The target is translation initiation factor IF-1 from Aster yellows witches'-broom phytoplasma.

Target sequence: MSKNNLNETESKIEIEAKVVELLSNDKFKVELPNKKTIIAYVSGKIRINNIRILPGDKVRIELSPYYPTQARITYRFK

Starting nanobody, numbered sequentially along the chain: EVQLVESGGGLVQAGGSLRLSCVASGIDASVDMMAWYRQPPGNERDWVATIVFEKIHYADSVKGRFTVSRDNAKNTLYLQMNSLEPEDTATYYCWDILEDIWGQGTLVTVSS

Co-folded model of the target and the binder:
Amino acid sequence: MSKNNLNETESKIEIEAKVVELLSNDKFKVELPNKKTIIAYVSGKIRINNIRILPGDKVRIELSPYYPTQARITYRFK
Amino acid sequence: EVQLVESGGGLVQAGGSLRLSCVASGIDASVDMMAWYRQPPGNERDWVATIVFEKIHYADSVKGRFTVSRDNAKNTLYLQMNSLEPEDTATYYCWDILEDIWGQGTLVTVSS
Repeated sequence: MSKNNLNETESKIEIEAKVVELLSNDKFKVELPNKKTIIAYVSGKIRINNIRILPGDKVRIELSPYYPTQARITYRFK
Repeated sequence: EVQLVESGGGLVQAGGSLRLSCVASGIDASVDMMAWYRQPPGNERDWVATIVFEKIHYADSVKGRFTVSRDNAKNTLYLQMNSLEPEDTATYYCWDILEDIWGQGTLVTVSS
């Protein structure tokens, strides 16, 4: 398992989304630009930095092209 | 309720081209978040490409030869396949990521 894979930037998809609902400690429902929702999980970076995610927040989520239903929240705007 | 129908498959010689179509129908059908997969005979289904809004990613084996596009007005996803190789022989499927719905597949056979 390599953390520095070739094409790392091409292997990840970043989308801005809006948090709609807290489902559990690490699990959120977020609204995509097309108004549909998906489940997203907080990343380790969010946890380590003790960043709180609340309904209404704008977040960046990261999807894998291989497993695009496993979205991770990697950044909270403002 | 959402249905996907692929078409455009067929027999083609190595080096040739084909364009596959995937038409999404039903209430709330869209082609905003879609993927192409393929299943070679006797093998598991392999990822080909994913399109999420304006972002497109390809498997290394098809990069530079295959192009994904769509026509939102027709709810249609396309896969343009150029420089086809016998290893591209497979049944090609489109997948609606959010609805978790697959099409029936379209067979592409590439002969040498």

All structures and binding changes here come from computational modelling of the interface, and none is measured.

The first step mutates the nanobody's aspartate 32 to asparagine, in CDR1, for a large predicted loss. Asp32 hydrogen-bonds to target Asn34, whereas the mutant cannot be placed reliably on the target. The two side chains are nearly the same size, so the charged carboxylate is probably what matters. The starting design remains the parent, the best so far.

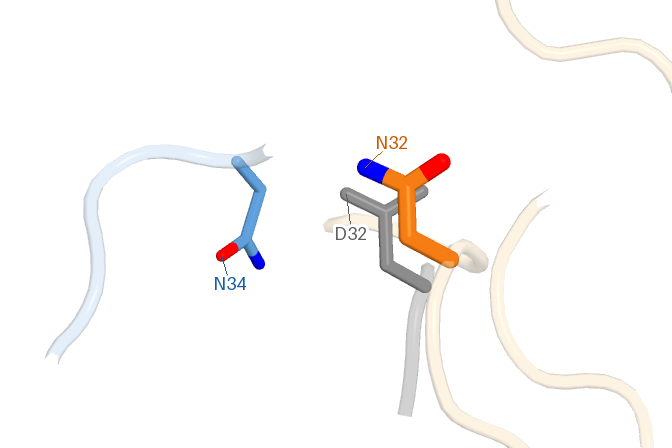
Aspartate 32 to asparagine beside target Asn34, with the old side chain gray, the new one orange and target residues blue. Dashes in these pictures mark polar contacts in a single prediction; the description keeps to bonds found in a majority of the models.

Threonine 50 to phenylalanine, in CDR2, is predicted to be tolerated. Thr50 touches target Pro65 and hydrogen-bonds to its backbone. The ring gives up that bond and spreads over target Ile13, Leu63, Ser64 and Pro65, while binder His57 loses touch with that proline. The changes seem to cancel, and the mutation is not kept.

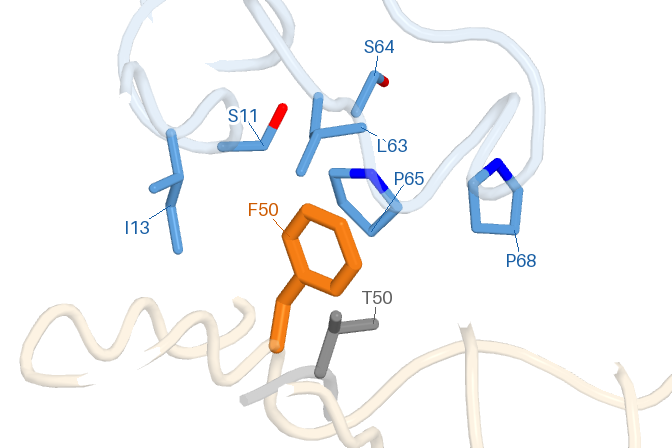
Threonine 50 to phenylalanine, with target Ile13, Leu63, Ser64 and Pro65.

Phenylalanine 53 to tryptophan, also in CDR2, is disfavored by the calculation. Phe53 lies against target Ile15, Pro33 and Asn34. No dependable complex emerges with tryptophan, whose double ring may be too bulky for that spot.

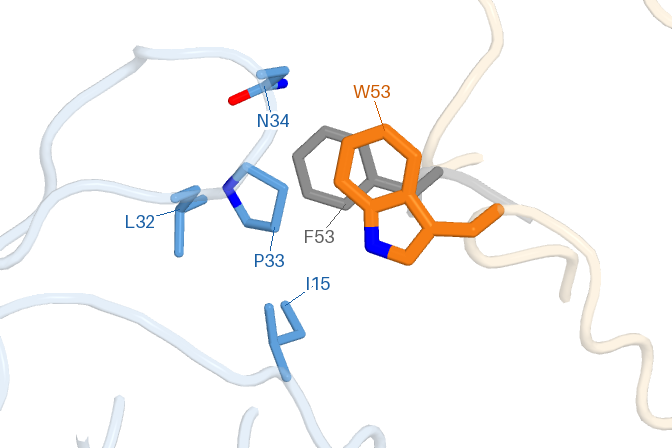
Phenylalanine 53 to tryptophan, near target Ile15, Pro33 and Asn34.

Changing phenylalanine 53 to leucine leaves predicted binding about the same. Leucine reaches the same target residues, Ile15, Pro33 and Asn34, suggesting that a moderately sized hydrophobic group is enough and need not be aromatic. The parent keeps its phenylalanine.

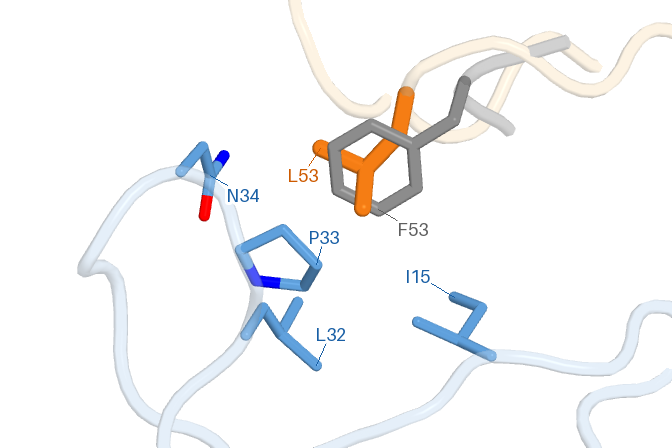
Phenylalanine 53 to leucine, near target Ile15, Pro33 and Asn34.

The next step pairs serine 30 to isoleucine, in CDR1, with phenylalanine 53 to arginine, and is predicted to be very damaging. Ser30 only grazes target Lys36, while Phe53 covers a largely nonpolar patch. The double mutant has no reliable placement. Putting a charge against target Ile15 and Pro33 is a plausible cause, but the isoleucine could contribute too.

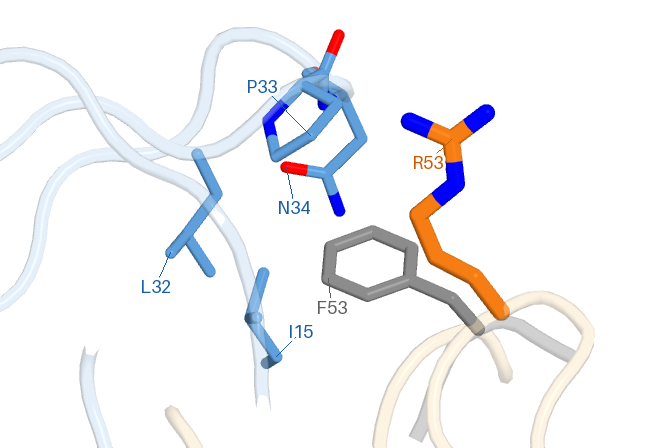
Phenylalanine 53 to arginine, with target Ile15, Pro33 and Asn34.

With aspartate 32 to proline and isoleucine 97 to glutamate, the nanobody is expected to be a much weaker binder. In the parent, Asp32 bonds to target Asn34 and Ile97, in CDR3, rests on target Pro68. The mutant's position is too uncertain to read contacts from. Either mutation could be responsible, since proline cannot make the side-chain hydrogen bond and glutamate brings charge to a nonpolar contact.

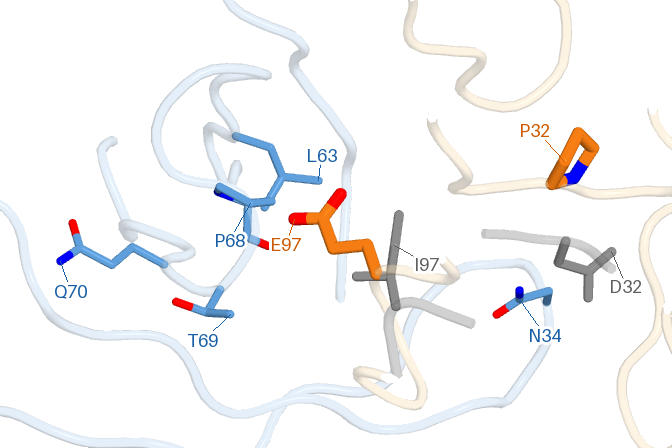
Aspartate 32 to proline and isoleucine 97 to glutamate, with target Asn34, Leu63 and Pro68.

Leucine 98 to tryptophan, in CDR3, is strongly disfavored by the calculation. Leu98 nestles against target Leu32 and Lys36, and its replacement yields no convincing complex. There is probably too little room for an indole ring.

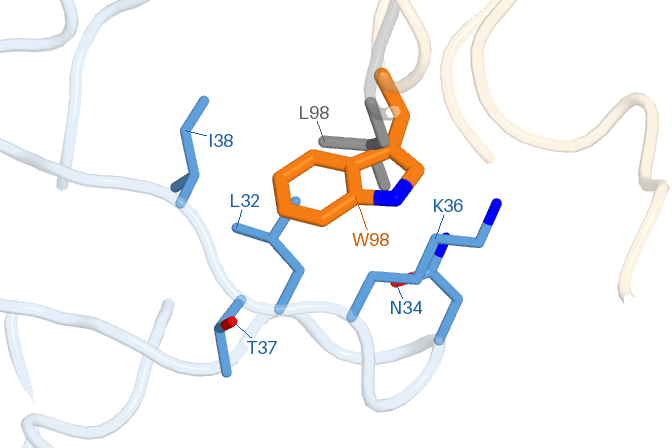
Leucine 98 to tryptophan, beside target Leu32, Lys36 and Ile38.

Aspartate 32 to glycine gives a predicted loss. Glycine has no side chain to offer target Asn34, and the binding mode again becomes uncertain. Together with the asparagine result, this suggests a specific need for aspartate.

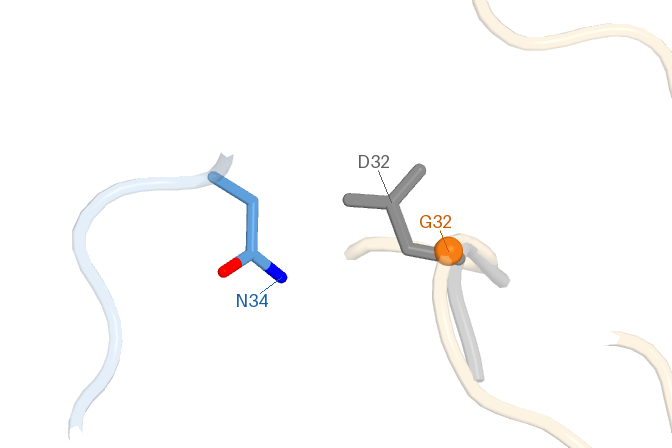
Aspartate 32 to glycine, next to target Asn34.

Aspartate 100 to lysine, in CDR3, is predicted to be advantageous, and this design becomes the parent. Asp100 has no consistent contact with the target, and Lys100 only brushes target Thr69. Meanwhile, the salt bridge from binder Glu99 to target Lys36 disappears. These contacts do not explain the gain.

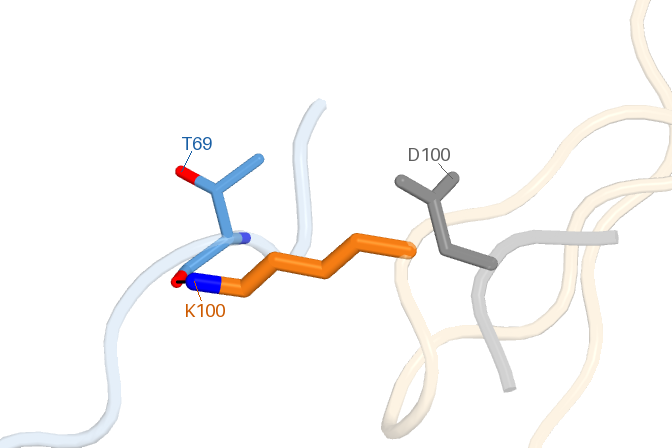
Aspartate 100 to lysine, next to target Thr69.

On the Lys100 parent, histidine 57 to asparagine, in CDR2, plus isoleucine 97 to valine is predicted to be damaging. His57 spans target Ser11, Ile13 and Pro65, but asparagine reaches only the proline. Val97 still meets target Pro68, with one carbon fewer. Reduced packing at either position could account for the result.

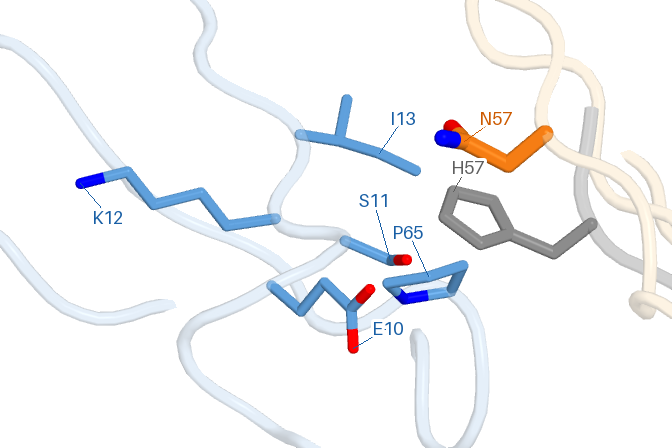
Histidine 57 to asparagine, with target Ser11, Ile13 and Pro65.

Serine 30 to aspartate together with histidine 57 to alanine comes out neutral in the calculation. Like asparagine, Ala57 keeps only target Pro65. However, the hydrogen bond that Ser30 makes to target Lys36 in this parent becomes a salt bridge, and binder Lys55 picks up contact with target Ile13. These may offset the smaller side chain, or His57 may simply matter little. Neither mutation is carried forward.

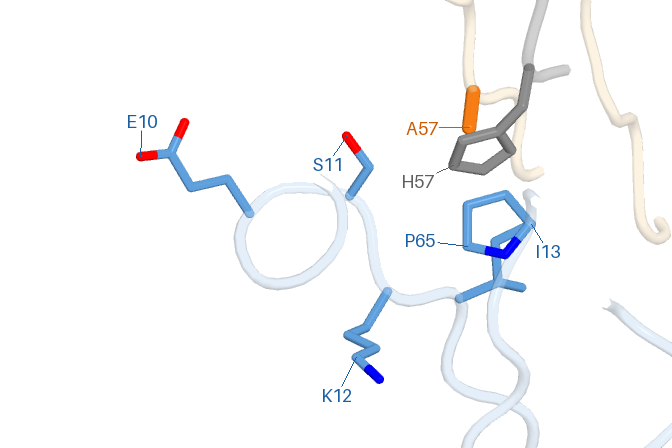
Histidine 57 to alanine, with target Ser11, Ile13 and Pro65.

Combining threonine 50 to isoleucine with leucine 98 to isoleucine brings a predicted gain, and both join Lys100 in the parent. Ile50 trades the hydrogen bond to the backbone of target Pro65 for nonpolar contact with target Ile13, while still touching the proline. Ile98 meets target Leu32, Lys36 and Ile38, as the leucine it replaces does.

The surroundings adjust as well. Binder Met33 reaches target Ile15, and framework Tyr37 shifts its hydrogen bond from the backbone of target Tyr66 to that of Pro65 and leans on Pro68. Binder Ser30 and Trp47 lose their hydrogen bonds to target Lys36 and Pro65, respectively. A closer hydrophobic fit is a reasonable explanation, though neither mutation can be credited alone.

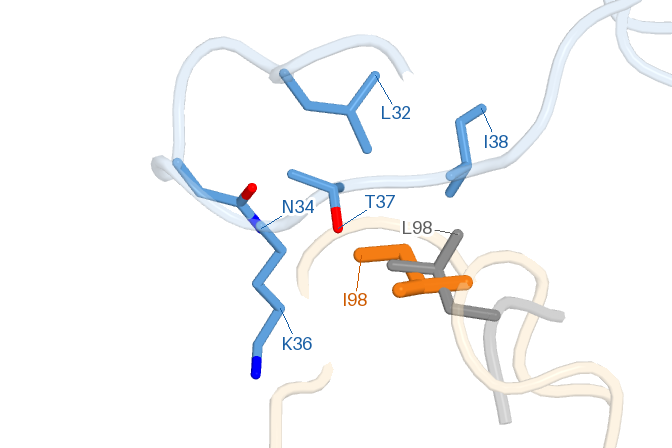
Leucine 98 to isoleucine, beside target Leu32, Lys36 and Ile38.

Reverting isoleucine 50 to threonine while mutating isoleucine 56 to threonine, both in CDR2, is expected to make a weaker binder. Thr50 still touches target Ile13 and regains its bond to the Pro65 backbone. Binder Tyr37 and Trp47 recover their earlier hydrogen bonds but lose contact with target Pro68 and Ser11, respectively. This fits the idea that packing is worth more here than those bonds. Position 56 has no steady target contact in either form, but an indirect effect on the loop cannot be excluded.

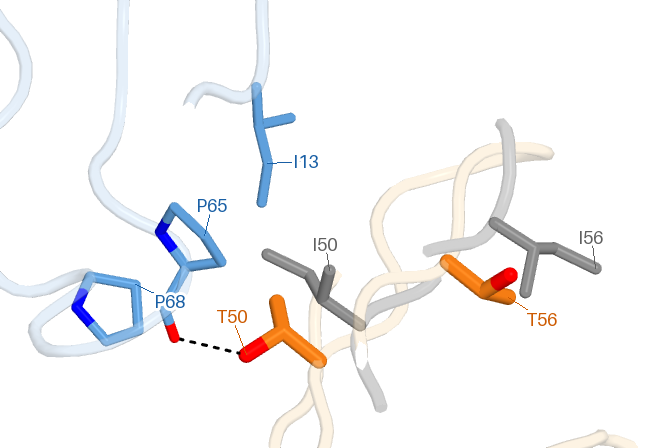
Isoleucine 50 to threonine and isoleucine 56 to threonine, with target Ile13, Pro65 and Pro68.

Aspartate 28 to tryptophan, in CDR1, is disfavored by the calculation. Both residues make the same backbone hydrogen bond to target Lys36, so the contacts leave the loss unexplained. Removing a negative charge near that lysine or exposing a large ring might be the cost.

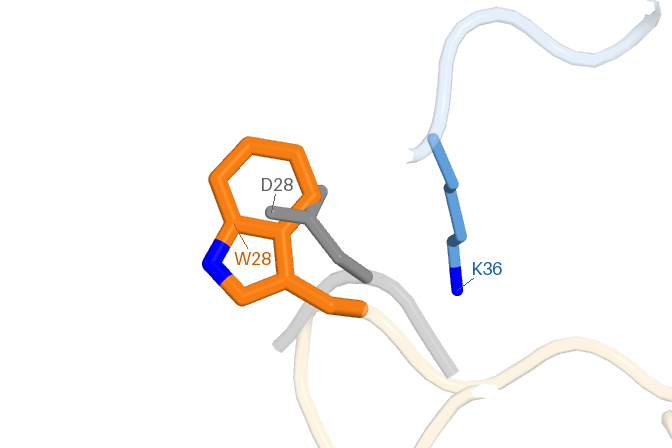
Aspartate 28 to tryptophan, next to target Lys36.

Aspartate 28 to tryptophan combined with phenylalanine 53 to glutamine produces a large predicted loss against the parent. The model no longer settles on a complex, which it does with Trp28 alone. The extra damage therefore points to Gln53, whose polar amide is probably a poor match for target Ile15 and Pro33.

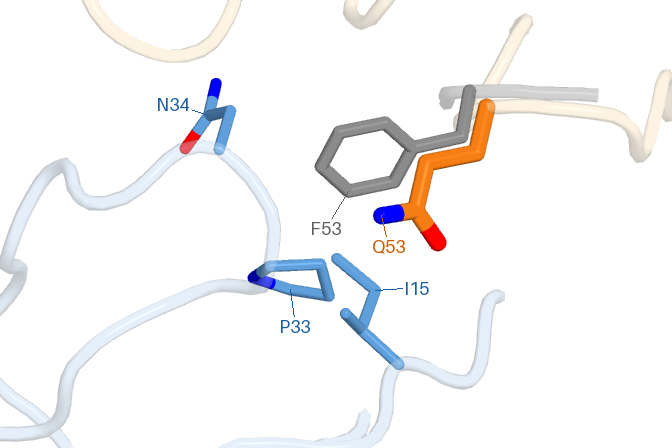
Phenylalanine 53 to glutamine, with target Ile15, Pro33 and Asn34.

Lysine 55 to arginine, in CDR2, is predicted to be damaging. Arginine keeps the hydrogen bond to the backbone of target Glu14 but not lysine's packing against target Ile13. Nearby, binder Val52 loses target Leu63 and binder Phe53 loses target Ile15. The charge is unchanged, so the broader guanidinium group may be disturbing how the loop sits.

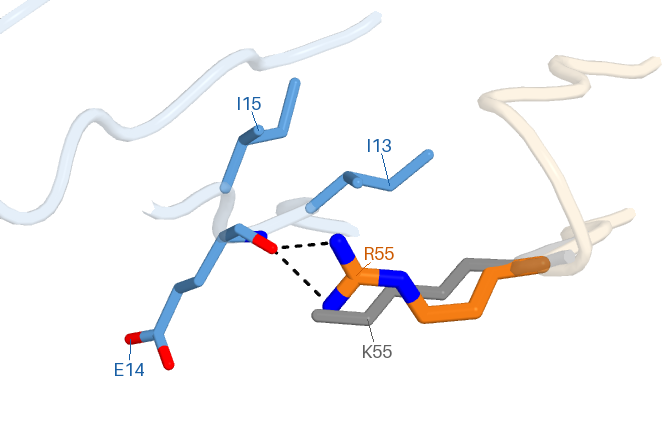
Lysine 55 to arginine, with target Ile13, Glu14 and Ile15.

The best design overall carries threonine 50 to isoleucine, leucine 98 to isoleucine and aspartate 100 to lysine. It is expected to be a much stronger binder than the starting nanobody, and its interface is predicted with confidence.

Final sequence: EVQLVESGGGLVQAGGSLRLSCVASGIDASVDMMAWYRQPPGNERDWVAIIVFEKIHYADSVKGRFTVSRDNAKNTLYLQMNSLEPEDTATYYCWDIIEKIWGQGTLVTVSS

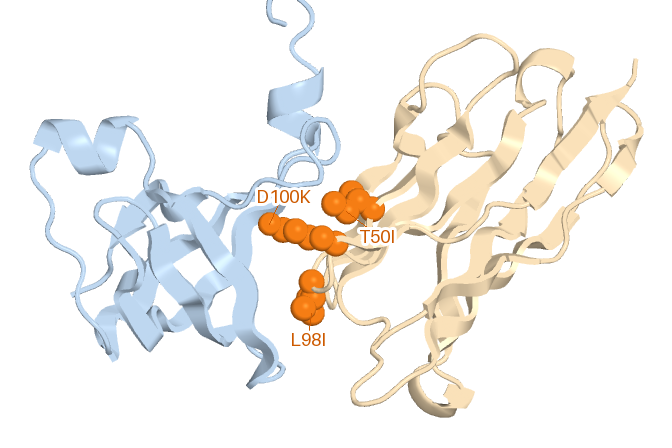
The whole final complex, with the target pale blue, the binder pale orange and the side chains that differ from the start as orange spheres.

Against this target, the predictions favor medium-sized hydrophobic side chains on its nonpolar patches. Binder Met33, Ile50, Val52 and Phe53 together cover target Ile13 and Ile15, while binder Ile98 meets target Leu32, Lys36 and Ile38. The binder's aromatic Tyr37, Trp47 and Trp95, never varied here, hold the target loop from Pro65 to Thr69. Isoleucines at binder positions 50 and 98 are favored as a pair, and position 53 accepts phenylalanine or leucine.

Among the binder's polar residues, the calculation prefers aspartate at 32 for its bond to target Asn34, and lysine at 55, which combines packing with a hydrogen bond to the target backbone. It also favors lysine at 100, which bonds to the backbone of target Thr69 in the final model. The predictions argue against tryptophan at 28, 53 or 98, against replacing Asp32, and probably against polar or charged side chains at 53. They also warn against assuming that a conservative swap is safe, since both asparagine at 32 and arginine at 55 are predicted to weaken binding.